Designing a minibinder against an HxlR family regulator

The target is an HxlR family transcriptional regulator from Hyphomicrobiales.

Target sequence: MEKVTTPECAQAECLREPPPEIAATLAVLDGKWKMLILWQLFRRTCRFNEMRRAIPGVSQHMLTVQLRELEGEGIISRTVFPEVPPRVEYALTEHGRSLGQVMHALYAWGETHLARIAPERRVTTDAPREERV

Starting binder: SLFGDIDVDALSDEIAGALIAAYAQYQGVDLLPEDAAIFVKRSPAFREYLKESYRREPEFFRRAYREVRRNQ

Computed backbone of the complex, before any changes:
């Protein structure tokens, strides 16, 4: 009698790494800069220096590397306008915008978690009014 | 001087594009040399822009031209 074992179920209990789906999502959001970049782009299309000014401490080199990685993963688009002086804009792709529900879930869970472990670390923010460009 | 004045109209589209891209990156715009070369090919406005930019910052462009030529 042949027993049917689903190797995926048994091996899932012995995983040495996160499931590939989770690892891929974390890689997109990993690090200090990618999350901040994505947060800016959920609000509006940005030029490079607009993002640099909005993300204190990021170097020009690091911002360039992060933007190229996100573009290579299809999360953001980079549009080059052939005007004088040349203009480059960054925006979320449709795929990048789908991260919105993931980021909202992270935020909501984090609010609950912070309330449990460190009430004095809870941030009460009246978000600034939306700024016009 | 070692480099004298750069004759922008004599530059290839590739070299002019590389200079425009270097200047863009200096100003915080991540423009690829290949894209800038295409812009130069399609519109004379970009060589005029390069001439004006060279006038304003000649030492930057003398150094950038040296680097671009070295990589040829």

All structures and outcomes here are computed predictions, and none has been checked by experiment.

Problem: How does the binder fare with Phe39→Leu in helix 2 and Phe46→Ser in helix 3?

Solution: Predicted affinity is lower, so the starting design remains the parent, the best design so far. Phe39 lay against target Val80 and Pro82, and Phe46 against target Pro82, Glu83 and Val84. The mutant cannot be placed reliably, perhaps because it offers less nonpolar surface.

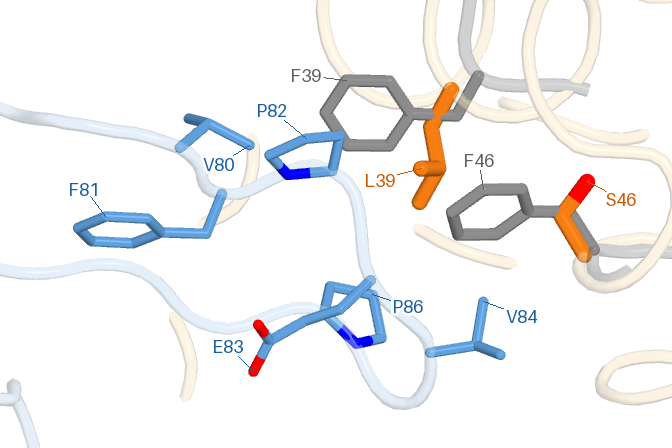
Phe39→Leu and Phe46→Ser near target Val80, Pro82 and Val84, with old side chains gray, new ones orange and target residues blue. Here and below, any dashes link polar atoms that lie close in one sampled model; the text counts only contacts that most of the models share.

Problem: What follows from Val29→Ala and Asp30→Thr, in the loop after helix 1?

Solution: The pair is predicted to be very damaging. Val29 touched target Val88, while Asp30 made a salt bridge to target Arg68 and a backbone hydrogen bond to target Arg78. No dependable pose emerges, and either lost bulk or lost charge could be responsible.

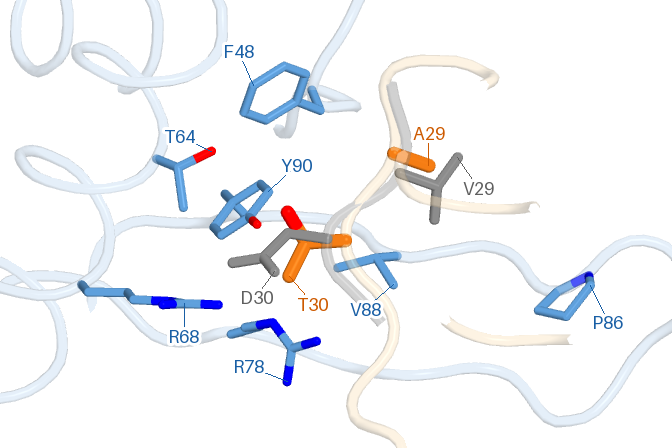
Val29→Ala and Asp30→Thr, overlaid on the parent's pose near target Arg68, Arg78 and Val88.

Problem: What about Leu32→Phe in that loop, with Asp35→Ile in helix 2?

Solution: Predicted affinity falls, and the pose is uncertain. Leu32 only grazed target Arg68 and Arg78, whereas Asp35 formed a salt bridge with the latter. Isoleucine cannot pair with a charge, a plausible cause, though the added ring may also matter.

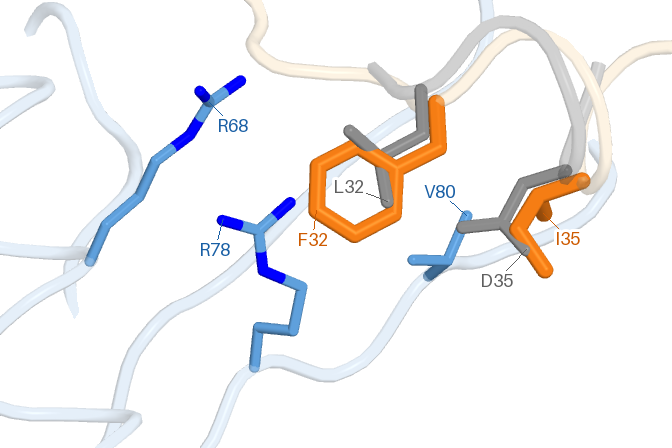
Leu32→Phe and Asp35→Ile beside target Arg68, Arg78 and Val80.

Problem: Suppose Phe39→Leu comes with Gln72→Ala, at the binder's C-terminus?

Solution: Predicted affinity is higher, and this mutant becomes the parent. Leu39 keeps the ring's contacts with target Val80 and Pro82 and adds Pro86. Binder Leu31 also gains target Val80, and binder Phe46 gains target Pro86. Position 72 has no lasting contact before or after, so a better fit around leucine seems likely, although neither swap is tested alone.

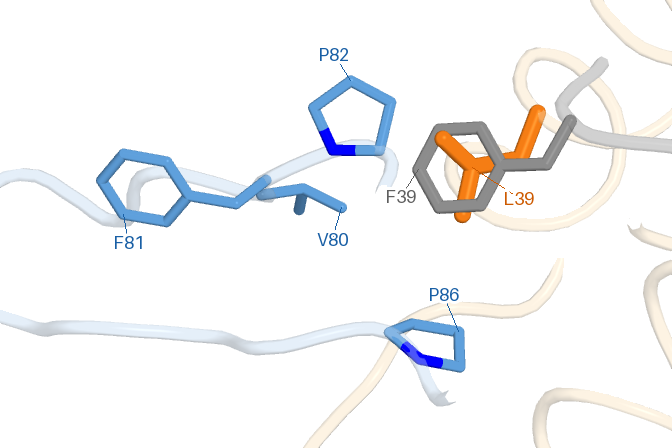
Phe39→Leu among target Val80, Pro82 and Pro86.

Problem: What do Arg42→Gln in helix 2 and Phe46→Ser do to this parent?

Solution: Predicted affinity drops sharply, with no trustworthy pose. Arg42 had no stable partner on the target, but Phe46 covered target Pro82, Glu83, Val84 and Pro86. Both mutants containing the small, polar Ser46 have lost ground, which suggests that this patch needs a larger cover.

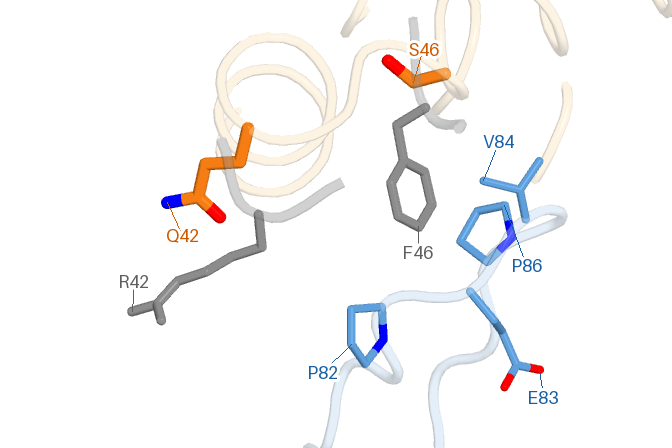
Arg42→Gln and Phe46→Ser with target Pro82, Glu83, Val84 and Pro86.

Problem: How do Leu32→Trp and, in helix 3, Tyr49→Val turn out?

Solution: They are predicted to be severely damaging. Leu32 rested on target Arg78, and Tyr49 on target Val84, Pro85 and Pro86. Tryptophan may crowd its site, or valine may fall short of the prolines; the modelled complex is too uncertain to tell.

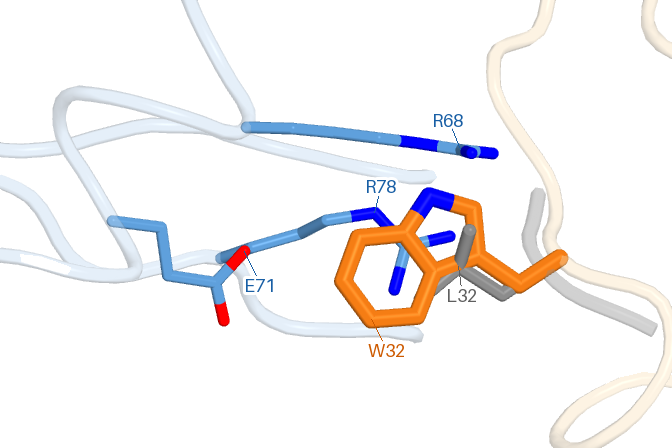
Leu32→Trp near target Arg68, Glu71 and Arg78.

Problem: What happens with Leu39→Ala alone?

Solution: Predicted affinity is far lower, and the binder finds no convincing placement. Leu39 reached target Val80, Pro82 and Pro86. Alanine suits a helix well, so the likelier trouble is that its methyl group cannot fill this nonpolar space.

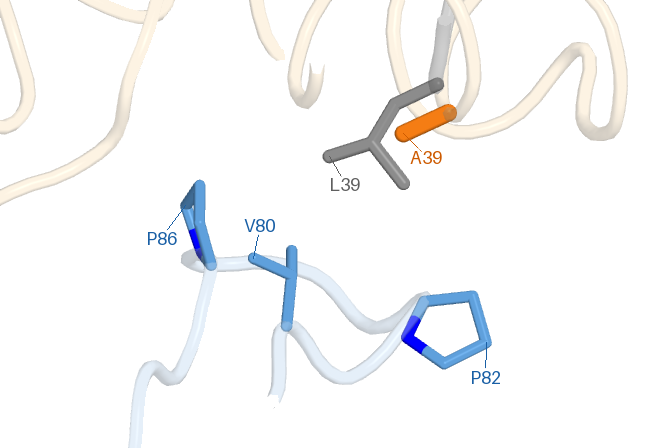
Leu39→Ala facing target Val80, Pro82 and Pro86.

Problem: And Val29→Phe together with Tyr49→Ile?

Solution: A large loss of affinity is predicted, with the pose unresolved. Val29 met target Val88, and Tyr49 lay along target Val84, Pro85 and Pro86. Both replacements are hydrophobic, so shape may be at fault: aromatic rings stack well on prolines, and isoleucine has no such flat face.

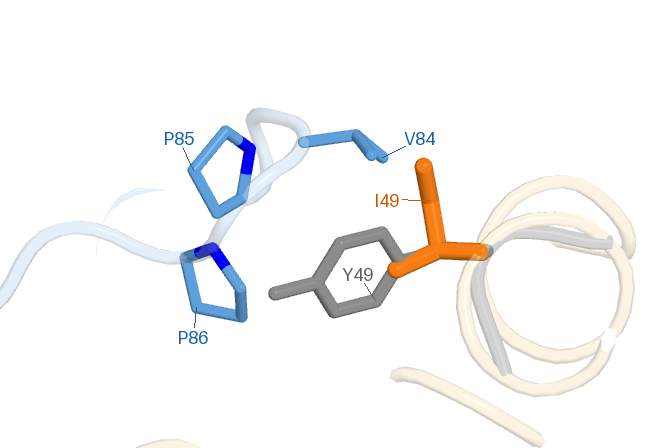
Tyr49→Ile, overlaid on the parent's pose by target Val84, Pro85 and Pro86.

Problem: Where do Gln27→Leu in helix 1 and Phe46→Arg lead?

Solution: They lead to much lower predicted affinity and no reliable complex. Gln27 merely brushed target Asn49, while Phe46 sat on the target's proline-rich loop. Arginine is large, but burying its charge there may be costly.

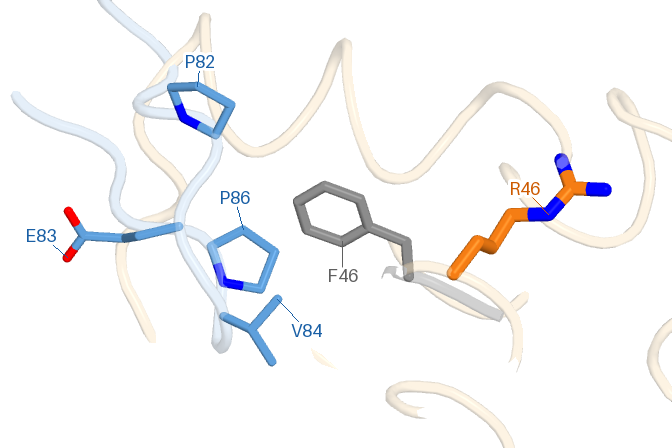
Phe46→Arg, overlaid on the parent's pose by target Pro82, Glu83, Val84 and Pro86.

Problem: What is the effect of Asp30→Glu with Tyr49→His?

Solution: This is predicted to be highly damaging. In this parent Asp30 touched target Phe48 and hydrogen-bonded to target Tyr90 and, through the backbone, Arg78; Tyr49 covered target Val84 through Pro86. Glutamate is longer, and histidine smaller and more polar, but without a credible pose neither can be singled out.

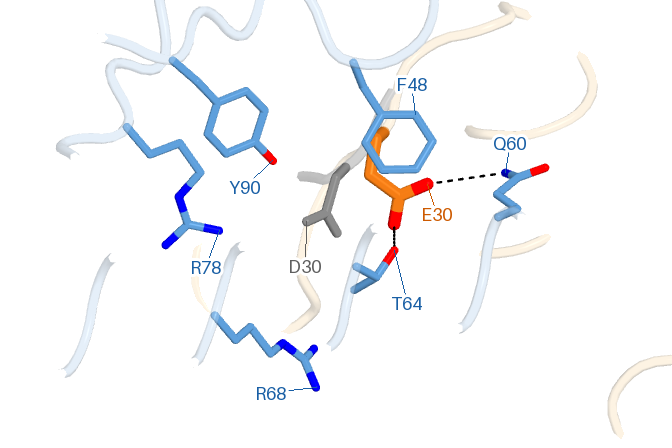
Asp30→Glu near target Phe48, Arg78 and Tyr90.

Problem: How does a mutant with Val29→Ser and Phe46→Tyr compare?

Solution: The pair is predicted to be advantageous, and both swaps enter the parent. Tyr46 keeps the ring's packing and adds hydrogen bonds to the backbone of target Pro82 and Glu83. Ser29 only skims target Phe48 and Val88, while the Asp30 bond to target Tyr90 and the Leu39 contact with target Val80 disappear. The tyrosine hydroxyl may outweigh these losses, though serine's share is unknown.

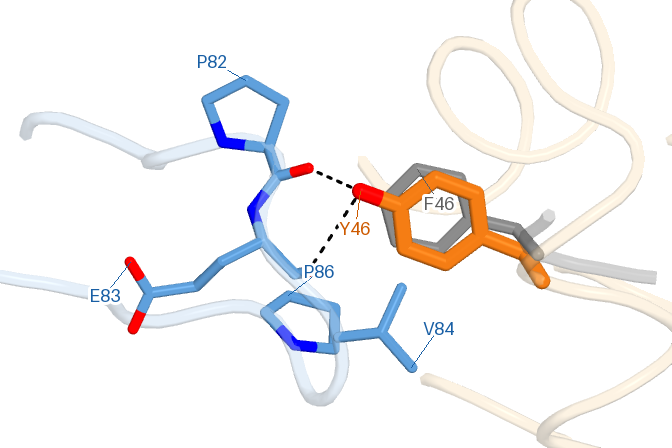
Phe46→Tyr against target Pro82, Glu83, Val84 and Pro86.

Problem: What comes of Asp30→Val and Asp35→Glu?

Solution: Predicted affinity is much lower. Val30 retains the contact with target Phe48 and the backbone bond to target Arg78, but loses the salt bridge to target Arg68. Glu35 still pairs with Arg78 but leaves target Val80. Binder Leu32 and Tyr46 also lose their packing against target Arg78 and Pro82, respectively.

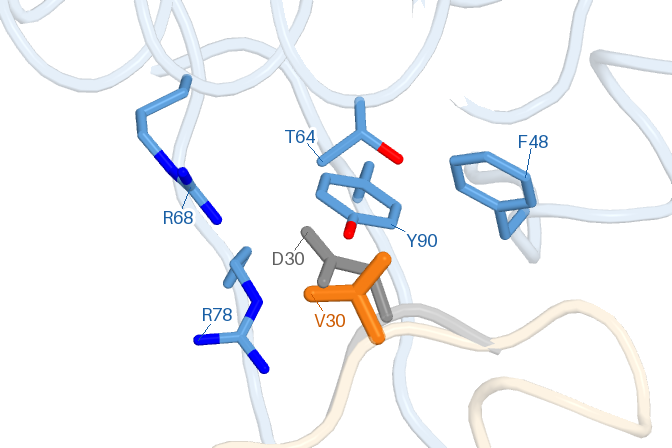
Asp30→Val amid target Phe48, Arg68, Arg78 and Tyr90.

Problem: What does Tyr26→Lys in helix 1 do?

Solution: It is predicted to be tolerated, with essentially no change, and is not carried forward. Neither side chain steadily touches the target, which may explain the indifference, although binder Asp30 regains its hydrogen bond to target Tyr90.

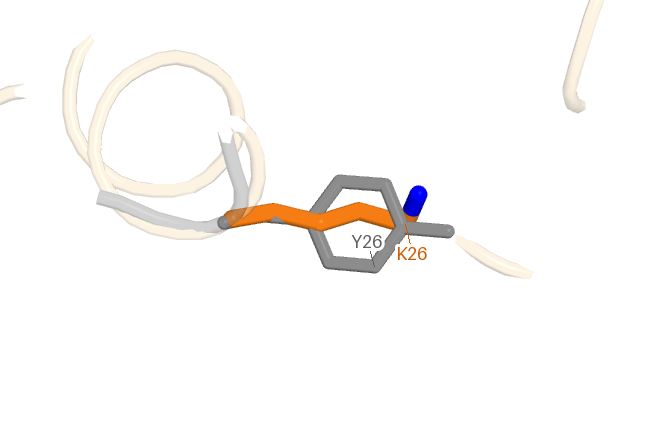
Tyr26→Lys, with no target residue near enough to draw.

Problem: What if Asp35→Glu is made by itself?

Solution: Predicted affinity rises, giving a new parent. Glu35 keeps both the salt bridge to target Arg78 and the contact with target Val80. Binder Asp30 now packs against and hydrogen-bonds to target Tyr90, but gives up target Arg68. Backbone bonds from binder Gln25 to target Gln60 and from binder Gln27 to target Asn49 also go. The longer acid may let the loop settle differently, and its result points to Val30 as the liability in the earlier pair.

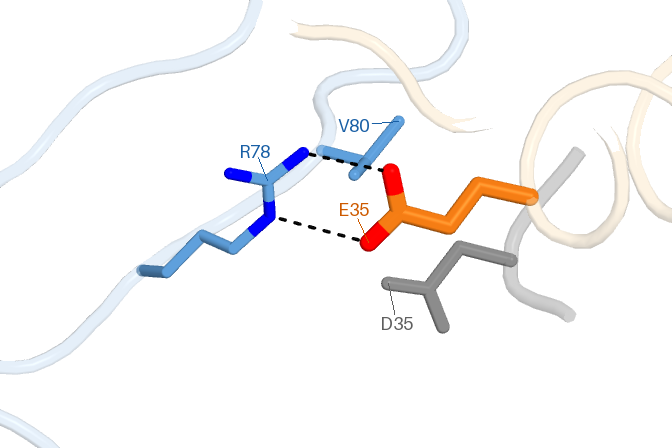
Asp35→Glu beside target Arg78 and Val80.

Problem: How does the parent respond to Asp30→Gly?

Solution: Its predicted affinity falls steeply. Gly30 preserves the backbone bond to target Arg78, but loses the salt bridge to that arginine, the packing against target Phe48 and Tyr90, and the hydrogen bond to Tyr90. The side chain appears to do much of the work, and glycine may also loosen the loop.

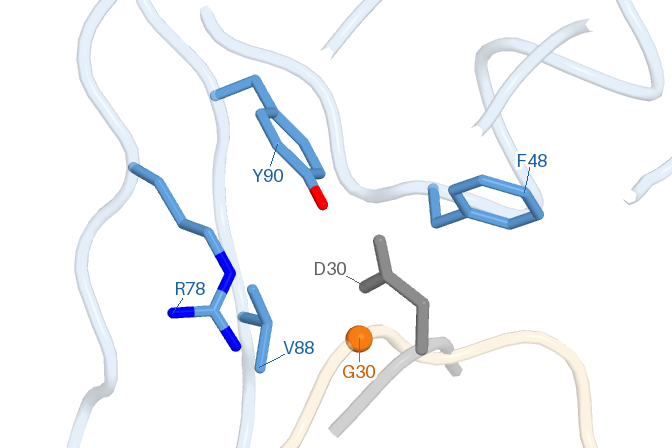
Asp30→Gly with target Phe48, Arg78 and Tyr90.

Problem: What of Leu31→Tyr in the loop, combined with Tyr46→Leu?

Solution: The combination is predicted to be very damaging and leaves the pose in doubt. Leu31 nestled among target Val80, Pro86 and Val88, where tyrosine may be too big. Leu46, meanwhile, lacks both the ring and the hydroxyl that Tyr46 presented to target Pro82 and Glu83.

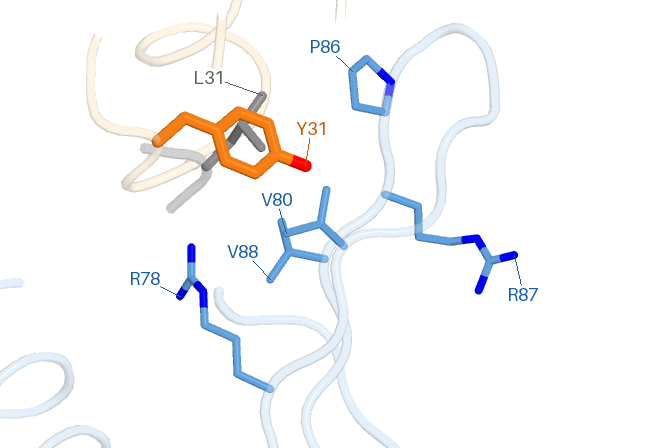
Leu31→Tyr, overlaid on the parent's pose among target Val80, Pro86 and Val88.

Problem: What results when Asp30→Gly is paired with Leu39→Met?

Solution: Predicted affinity is far below the parent's, and no pose is well supported. Glycine removes the side chain that engaged target Phe48, Arg78 and Tyr90, while flexible methionine replaces the leucine that met target Val80, Pro82 and Pro86. Since glycine alone was so costly, this says little about methionine.

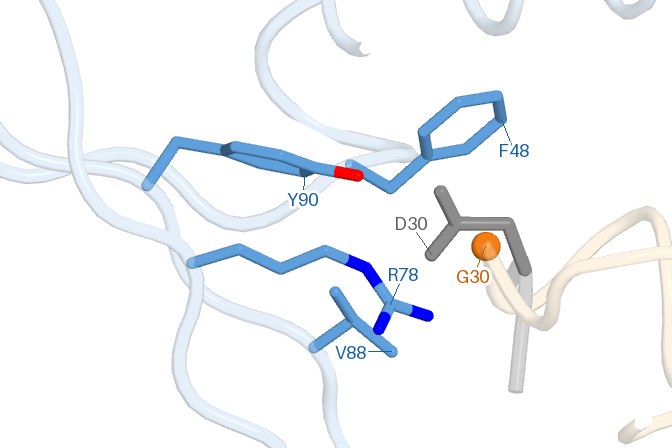
Asp30→Gly near target Phe48, Arg78, Val88 and Tyr90.

The best design carries Val29→Ser, Asp35→Glu, Phe39→Leu, Phe46→Tyr and Gln72→Ala. Its predicted affinity is far higher than the starting binder's, and its interface is modelled with confidence.

Final binder: SLFGDIDVDALSDEIAGALIAAYAQYQGSDLLPEEAAILVKRSPAYREYLKESYRREPEFFRRAYREVRRNA

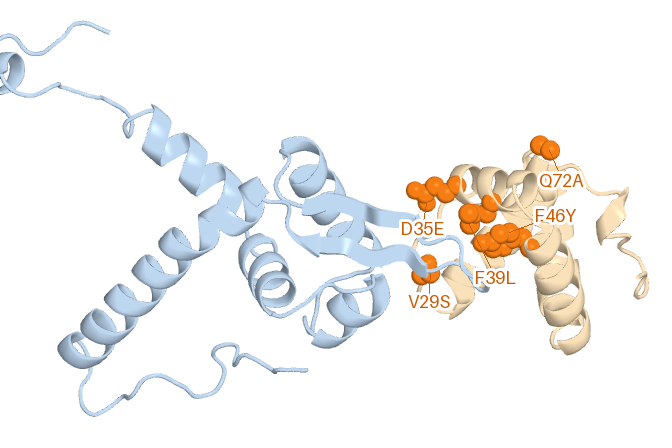
The final complex, with the target pale blue, the binder pale orange and side chains that differ from the start as orange spheres.

The predictions favor acidic side chains around target Arg78: aspartate at binder position 30, which also engages target Phe48 and Tyr90, and glutamate at position 35. Beside them, they favor leucines at binder positions 31 and 39, over the nonpolar surface of target Val80, Pro82, Pro86 and Val88. Tyrosines at binder positions 46 and 49 cover the target's proline-rich loop, with Tyr46 also bonding to its backbone.

The clearest things to avoid in the binder are glycine or valine at 30 and alanine at 39. Every mutant that replaced Tyr49, or removed the ring at 46, also has lower predicted affinity, as do those with isoleucine at 35 or tyrosine at 31. Each of these carried a second swap, so those warnings are less certain.